Q: The target is a Cu-Zn superoxide dismutase from Penicillium: MVRGVAFVRGDSKITGVVNFEQIDEKSPTTISWHLTGNDANAERGFHIHEFGDNTNGCTSAGPHFNPFGRAHGGPGDSERHVGDLGNFKTDAAGNSKGTMKDNLVKLIGLESVLGRTLVIHAGTDDLGKGHDAESKSTGNAGPRPSCGVIGLAAEPSCAARPSSLKSLSPSHL

The starting design is an 83-residue minibinder: DEEYNRIGQKIFEQIMKKFNIDLKDAKLLKIINMKEVEDRVFSGLEVEYKGKTHSAKALFDLKTEKVLDYYFGLPNKNESYFQ

Computed backbone of the complex, before any changes:
């Protein structure tokens, strides 16, 4: 089992975490999110971008992660980028919490998304259904107000034991 | 992931029935993605039919285990999201 986590932030109020878990290479990756600071009652794109490079905010993360040279689509489409996660919906407070299982996103193998960037967009992904060329590359999802590198995360069951620090006891000397 | 595969298979079978396609004439190649929203699932599939790979999608009700809305891309169609 491999776990990943992206803490998303930027020059905006949009923040939160996106968790990734893949049991083995043949299993779908479970992707779960808890995001705050979005516009209320909105739908917003989020995607995995190719580079874990945040040196120019979220712009330096580059294009959608697309190792197989496909056109942009929705997460349920055969024709999509590996990074094409579609949209999430926000509630009246601007929060979003959800989950999906995805068979193209991997944490194990040559196409692993570890070390790449998850980006939250300011607009709605048209899922490749727009009538312009931009629809087939970015989905017209717009600016990138928040992002985070997908880092390797600890397994929850590994944290049970404190370190065995043996202090020199003066009492028996 | 037993539940993922079980739901994907049910979606596939119900879509094939909607198009009057015998299950022996089609194959579920892949469950691409499955996104839960309350008591429903949005899912995309790859289906082999008449020697070609086609896109299929569904909104599936977890309580009744019925497809509520669906799409299946037959030859000569370019639609990719549910109708």
């Amino acid at each position: 089992m491999v776990r990943g986590v992206a803490f998303v932030r930027g020059d905006s109020k949009i923040t939160g975490v996106v968790n990734f878990e893949q049991i083995d290479e043949k299993s779908p990756t479970t992707i779960s999110w808890h995001l705050t600071g979005n516009d209320a009652n909105a739908e917003r794109g989020f995607h995995i971008h190719e580079f874990g490079d945040n040196t120019n905010g979220c712009t330096s993360a580059g294009p959608h992660f697309n190792p197989f040279g496909r056109a942009h689509g929705g997460p349920g489409d055969s024709e999509r980028h590996v990074g094409d996660l579609g949209n999430f919906k926000t509630d009246a407070a601007g929060n979003s919490k959800g989950t999906m299982k995805d068979n193209l996103v991997k944490l194990i193998g040559l196409e692993s998304v570890l070390g790449r960037t998850l980006v939250i967009h300011a607009g709605t992904d048209d899922l490749g259904k727009g009538h312009d060329a931009e629809s087939k590359s970015t989905g017209n999802a717009g600016p990138r107000p928040s992002c985070g590198v997908i880092g390797l995360a600890a397994e929850p069951s590994c944290a049970a034991r404190p370190s065995s620090l043996k202090s020199l006891s003066p009492s028996h000397l | 992931d037993e539940e993922y595969n079980r739901i994907g298979q049910k979606i596939f079978e119900q879509i094939m029935k909607k198009f009057n396609i015998d299950l022996k004439d089609a194959k579920l190649l892949k469950i691409i993605n499955m996104k839960e929203v309350e008591d429903r699932v949005f899912s995309g599939l790859e289906v082999e039919y008449k020697g070609k790979t086609h896109s299929a999608k569904a909104l599936f009700d977890l309580k009744t285990e019925k497809v509520l809305d669906y799409y299946f891309g037959l030859p000569n169609k370019n639609e990719s999201y549910f109708q």

Where do they meet?

A: The binder's first strand, I31 to E36, runs along the target's T99 to N103, joined by backbone hydrogen bonds. Binder D1 and Y4 rest on target P28 and K101, while binder E46 and K57 reach the target loop spanning P75 to S78. All structures and outcomes here are model predictions rather than measurements, and real binding may differ. Each candidate is compared with the template, the best design so far.

Q: Binder S55, on the third strand, only grazes target S78. True or false: S55→N strengthens predicted binding.

A: True, and this becomes the template. N55 hydrogen-bonds to the backbone of target G76 and S78 and lies against D77 and S78. The longer amide probably reaches backbone groups that serine cannot.

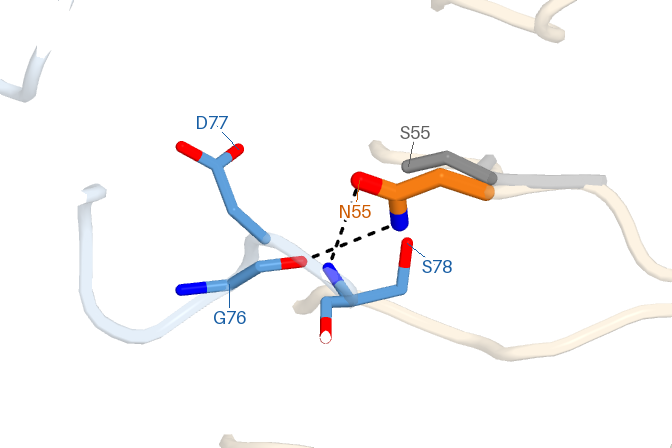
S55→N beside target G76, D77 and S78, with the old side chain gray, the new one orange and target residues blue. Here and below, any dashes link polar atoms that lie close in one sampled model; some don't hold up in repeat predictions, and the text doesn't count them.

Q: Binder D1 touches target P28 and forms a salt bridge with K101, while binder Q83 has no steady contact. Is D1→Y with Q83→R a neutral change?

A: No, it's predicted to be detrimental, so the template stays. Y1 lies against target S27 and P28 but leaves K101, and R83 finds no lasting partner. The lost salt bridge may matter, though neither mutation is isolated.

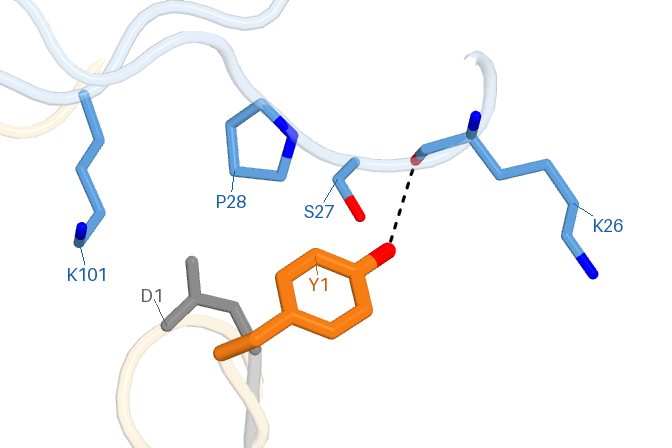
D1→Y near target S27, P28 and K101.

Q: Binder D1 pairs with target K101, and binder N55 holds the G76 to S78 backbone. Does D1→F with N55→K cost us anything?

A: Yes, a great deal of predicted binding, and both are dropped. No reliable pose emerges, so new contacts are unknown. Giving up the salt bridge and the amide together may be too much.

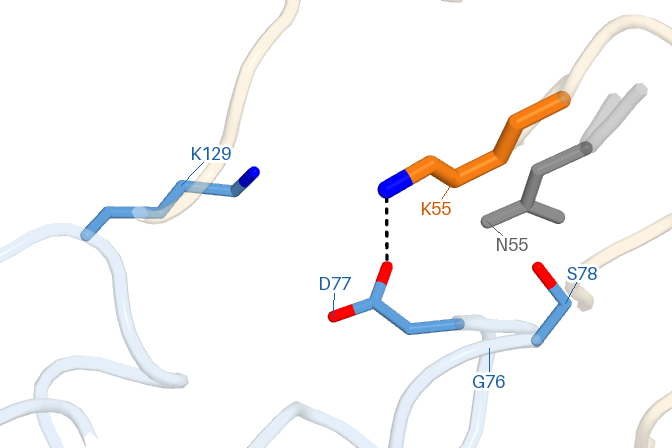
N55→K near target G76, D77, S78 and K129.

Q: Binder Y4, in the first helix, rests on target P28 and K101, and binder L45, on the second strand, brushes G76. Is Y4→F with L45→A likely to be harmful?

A: No, it's predicted to be beneficial, and both enter the template. F4 keeps those contacts and adds target N103, while A45 still only brushes G76. Binder N33 also settles against target D102. The ring may fit better without its hydroxyl, but the smaller A45 could contribute too.

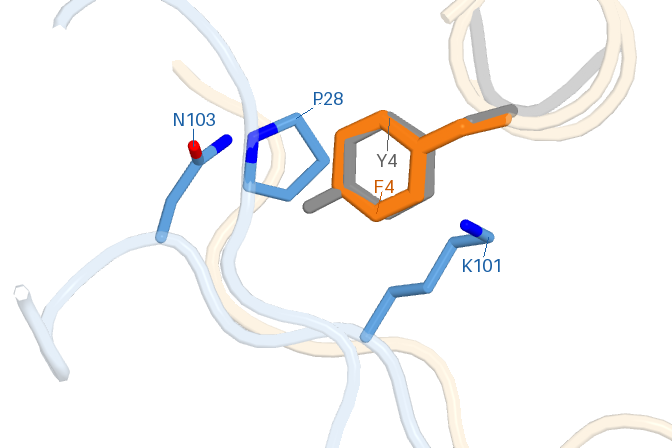
Y4→F among target P28, K101 and N103.

Q: Binder E36 lies against target T99 and shares backbone hydrogen bonding with it, while binder Y81 skims K129. Estimate whether E36→K with Y81→F improves, impairs or maintains binding.

A: It likely impairs binding severely, so neither is kept. The model cannot place the binder with confidence. A positive charge near target K101 might be unwelcome, but that is a guess.

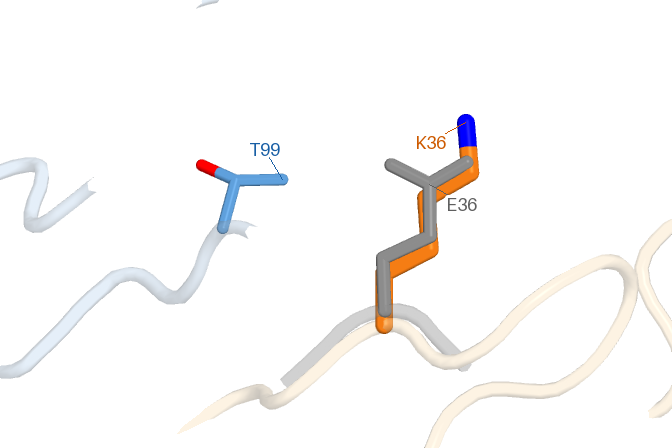
E36→K beside target T99.

Q: Binder F19, in the first helix, has no steady target contact. True or false: F19→Y strengthens predicted binding.

A: False; it is essentially unchanged, and the template stays. Y19 makes no lasting contact either, so its hydroxyl presumably has nothing to offer the interface.

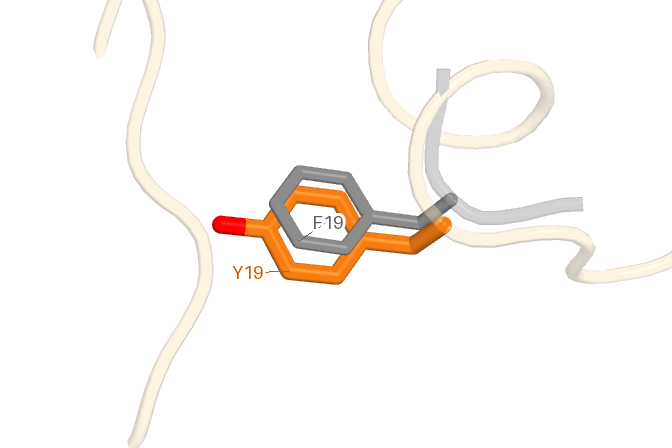
F19→Y, with no target residue close enough to draw.

Q: Binder K30, on the first strand, barely reaches target N103 and L104. Is K30→F a neutral change?

A: Yes, neutral in the prediction, and it isn't adopted. F30 lies against both residues, and a few hydrogen bonds appear elsewhere, but binder I32 loses contact with target S78, and binder K35 with target W33. These changes may cancel.

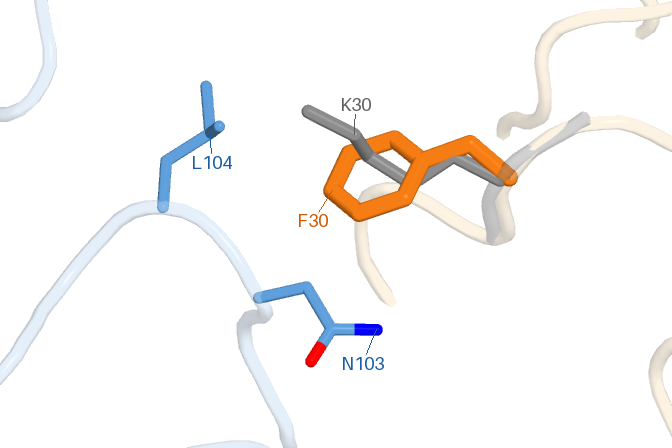
K30→F beside target N103 and L104.

Q: Binder F4 touches target P28, K101 and N103, and binder N55 bonds to the loop backbone at G76 and S78. Does F4→M with N55→D cost us anything?

A: Yes, predicted binding falls sharply, and the template stands. The pose shifts, M4 misses target N103, and D55 loses the hydrogen bonds and sits near target D77. Aspartate lacks asparagine's hydrogen-bond donor and probably repels D77, although losing the ring may also hurt.

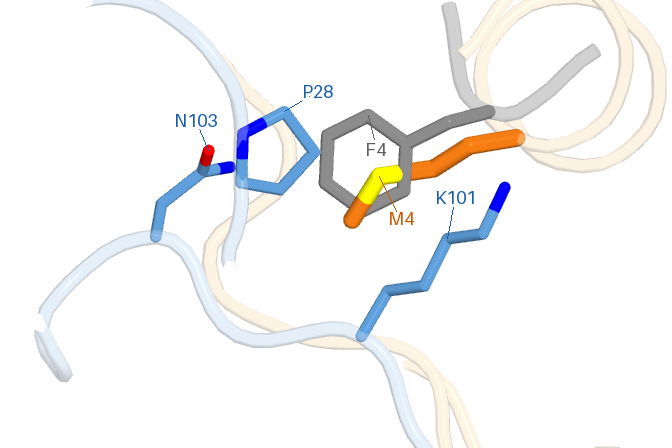
F4→M near target P28, K101 and N103.

Q: With binder F4 lying on target P28, K101 and N103, is F4→T alone likely to be harmful?

A: Yes, likely very harmful, so F4 stays. The prediction gives no trustworthy pose. Threonine is probably too short to cover the proline ring and the lysine's hydrocarbon stem.

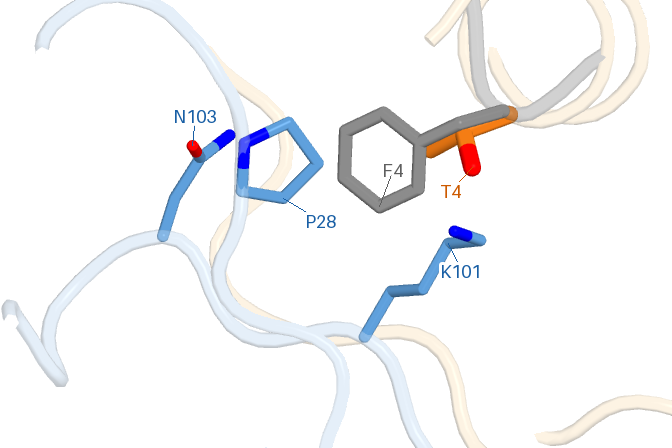
F4→T laid onto the template's pose, near target P28, K101 and N103.

Q: Binder K30 grazes target N103 and L104, and binder I31 hydrogen-bonds to N103 through its backbone. Estimate the effect of K30→M with I31→V.

A: It likely maintains binding, and the template is unchanged. M30 touches target N103 and V31 keeps the hydrogen bond, as might be expected when one strand-friendly side chain replaces another.

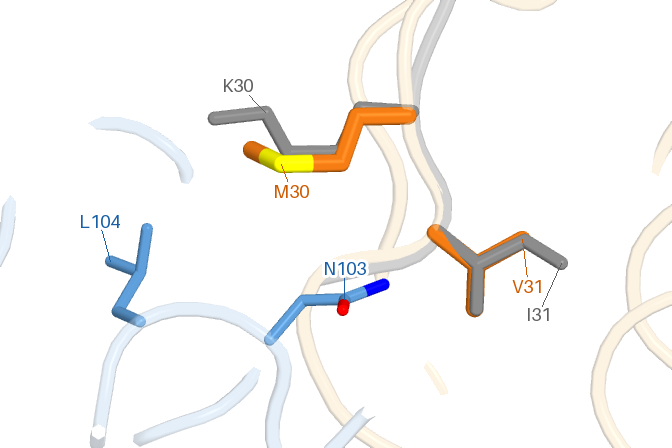
K30→M and I31→V beside target N103 and L104.

Q: Binder M34 pairs with the backbone of target K101. Binder K35 touches target W33 and M100 and hydrogen-bonds to the N87 backbone. True or false: M34→Q with K35→M strengthens predicted binding.

A: True, it improves, and both join the template. Q34 retains the backbone pairing, while M35 keeps only the contact with target M100. An uncharged side chain may suit that hydrophobic neighbor, but the contacts don't explain the gain, and Q34 could be responsible.

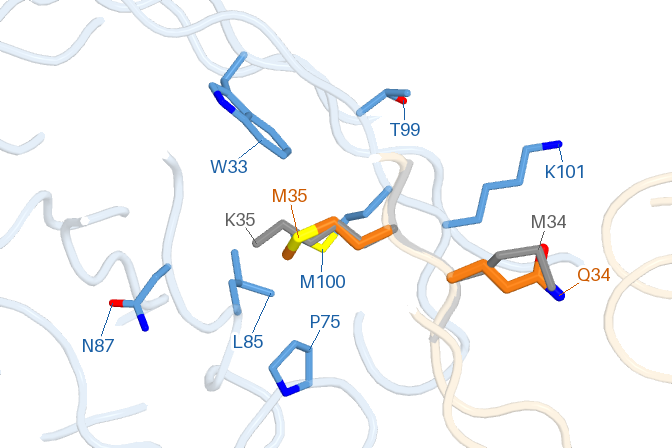
K35→M and M34→Q near target W33, N87, M100 and K101.

Q: Binder M35 rests on target M100. Binder K57 touches target G76 and forms a salt bridge with D77, close to the like-charged K129. Is M35→K with K57→Y a neutral change?

A: No, it's predicted to be strongly detrimental, and neither is kept. K35 regains its former contacts. Y57 offers target D77 a hydrogen bond in place of the salt bridge, and binder N55 loses its hold on target G76 and D77. Since earlier templates carried K35, suspicion falls mainly on Y57 disturbing the grip on this loop.

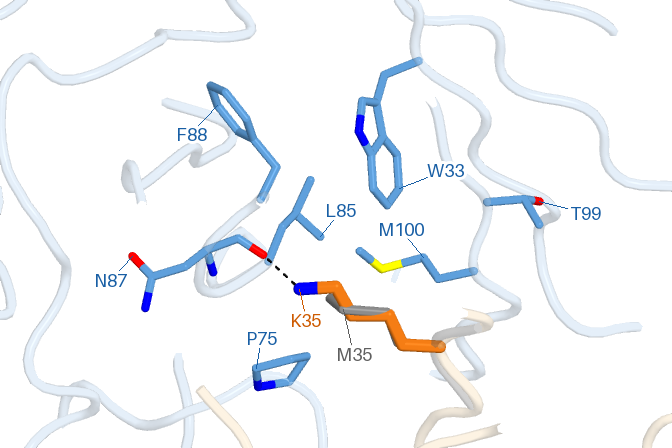
M35→K near target W33, N87 and M100.

Q: Binder F4 covers target P28, K101 and N103, and binder E46, on the second strand, touches S78. Does F4→Q with E46→P cost us anything?

A: Yes, the predicted loss is large, and the template stays. No dependable pose is found. Glutamine removes the aromatic surface, and proline, lacking a backbone NH, may disrupt the sheet. Either could be enough.

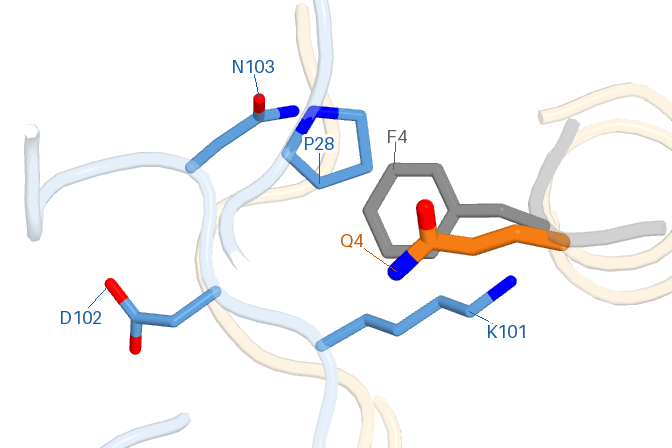
F4→Q laid onto the template's pose, near target P28, K101 and N103.

Q: Binder M35 touches target M100, and binder E36 pairs with and leans on T99. Is M35→N with E36→T likely to be harmful?

A: Yes, likely harmful, so both are set aside. N35 still touches target M100 and T36 keeps the backbone pairing, but it no longer leans on T99, and binder N33 lets go of target D102. The shorter side chains may seat the strand less snugly.

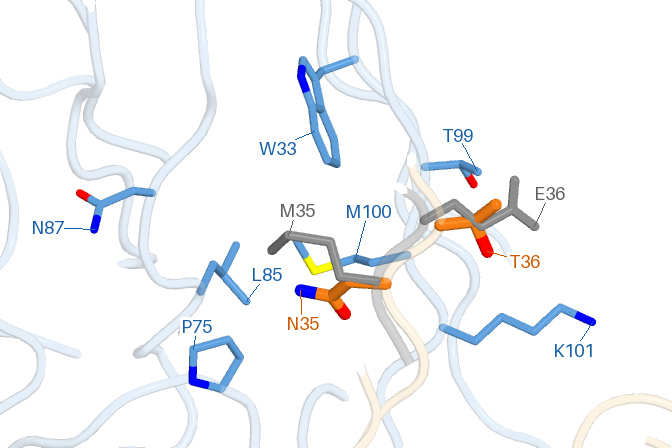
M35→N and E36→T near target T99, M100 and K101.

Q: Binder I32 touches target S78 and pairs with the N103 backbone, while the binder's own P75 skims target S78. Estimate the effect of I32→N with P75→S.

A: It likely impairs binding, and the template stands. N32 keeps the pairing and hydrogen-bonds to the target G76 backbone, and S75 bonds to target S78. However, the pose shifts, breaking the hydrogen bonds from binder N33 to target D102 and from binder N55 to target S78. The new bonds seem not to repay the lost bonds and packing.

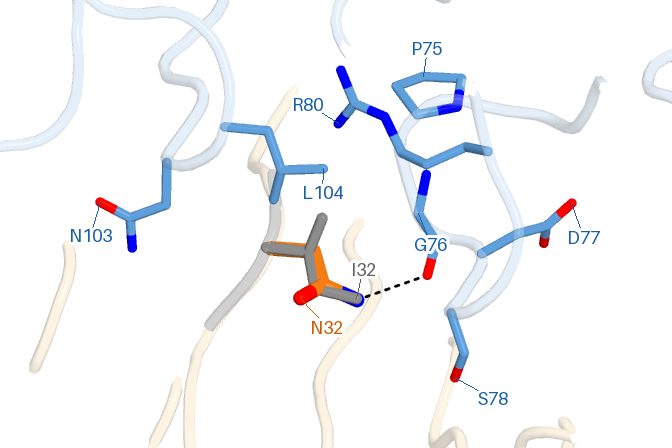
I32→N near target G76, S78 and N103.

Q: Binder D1 touches target P28 and forms its salt bridge with K101, and binder E36 lies along T99. True or false: D1→S with E36→Y strengthens predicted binding.

A: False; it is essentially unchanged, so the template stays. S1 only brushes target P28 and K101, while Y36 keeps the T99 contacts and also reaches K101. Either the salt bridge is dispensable or the tyrosine makes up for it.

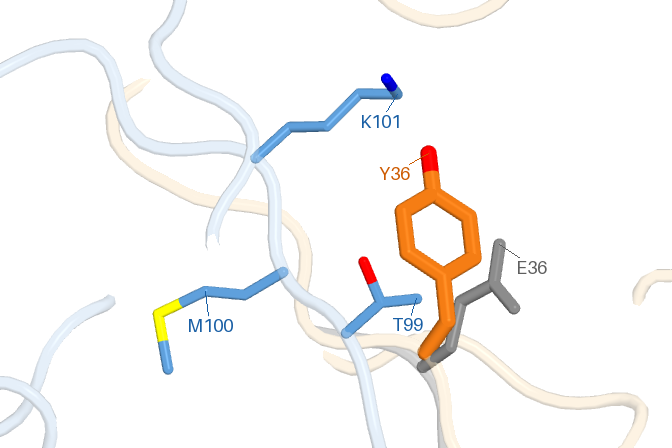
E36→Y beside target T99, M100 and K101.

Q: Binder F4 sits against target P28, K101 and N103. Is F4→E a neutral change?

A: No, it's predicted to be highly detrimental, and F4 is retained. The binder has no confident placement. Although glutamate could in principle pair with target K101, this spot appears to need a broad nonpolar face.

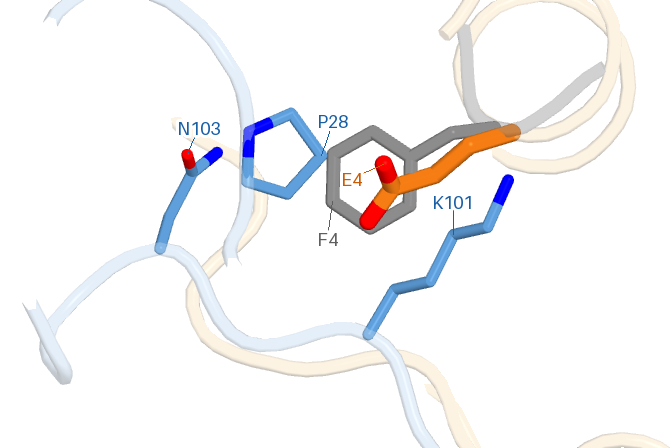
F4→E laid onto the template's pose, near target P28, K101 and N103.

Q: Binder F4 contacts target P28, K101 and N103, and binder E36 contacts T99. Does F4→L with E36→R cost us anything?

A: Yes, predicted binding is weaker, and neither is adopted. L4 touches target P28 and K101 but misses N103, while R36 keeps only its backbone pairing with T99. Leucine may replace the ring only partly, and arginine may share the blame.

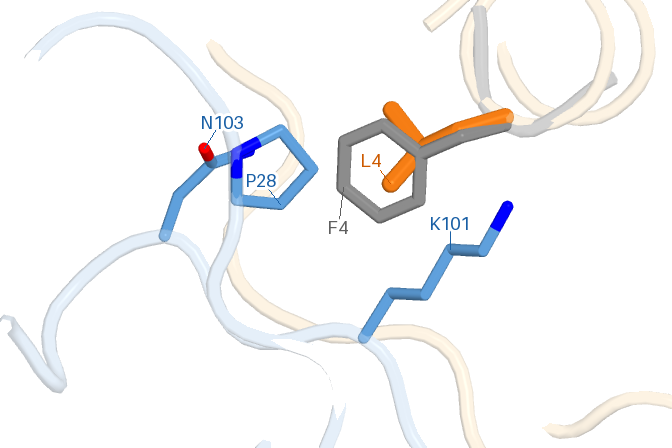
F4→L near target P28, K101 and N103.

Q: Which design is best overall?

A: The one carrying Y4→F, M34→Q, K35→M, L45→A and S55→N. Its modelled interface is confident, and it is predicted to bind far better than the start: DEEFNRIGQKIFEQIMKKFNIDLKDAKLLKIINQMEVEDRVFSGAEVEYKGKTHNAKALFDLKTEKVLDYYFGLPNKNESYFQ

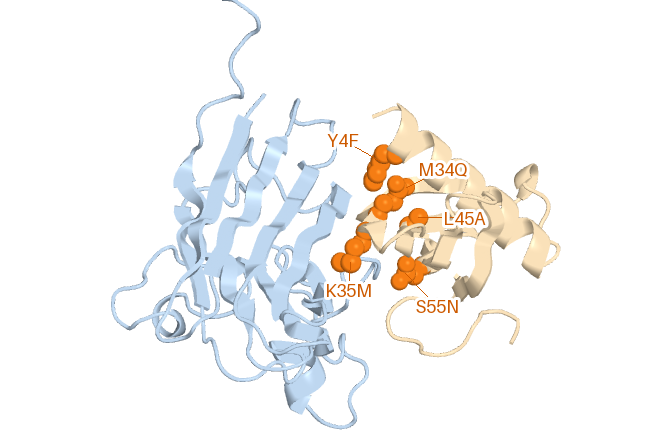
The final complex, with the target pale blue, the binder pale orange and side chains that differ from the start as orange spheres.

Q: What does this target want from a binder?

A: The predictions favor a strand, binder positions 31 to 36, hydrogen-bonded through its backbone along target T99 to N103. Within it they favor I32 against target S78, N33 bonding to target D102, and Q34 together with M35, which rests on target M100. On one flank, binder position 4 does best with an aromatic ring over target P28, K101 and N103. On the other, the target's G76 to S78 loop suits an amide at binder position 55 and probably a positive charge at 57, facing target D77.

The clearest things to avoid are threonine or glutamate at binder position 4. Judged only from paired mutations, the predictions also disfavor a charge at 55, tyrosine at 57, proline at 46, short polar residues at 32 and 35, and a positive charge at 36. Binder positions 19, 30 and 31 tolerate the changes tried, with no predicted gain.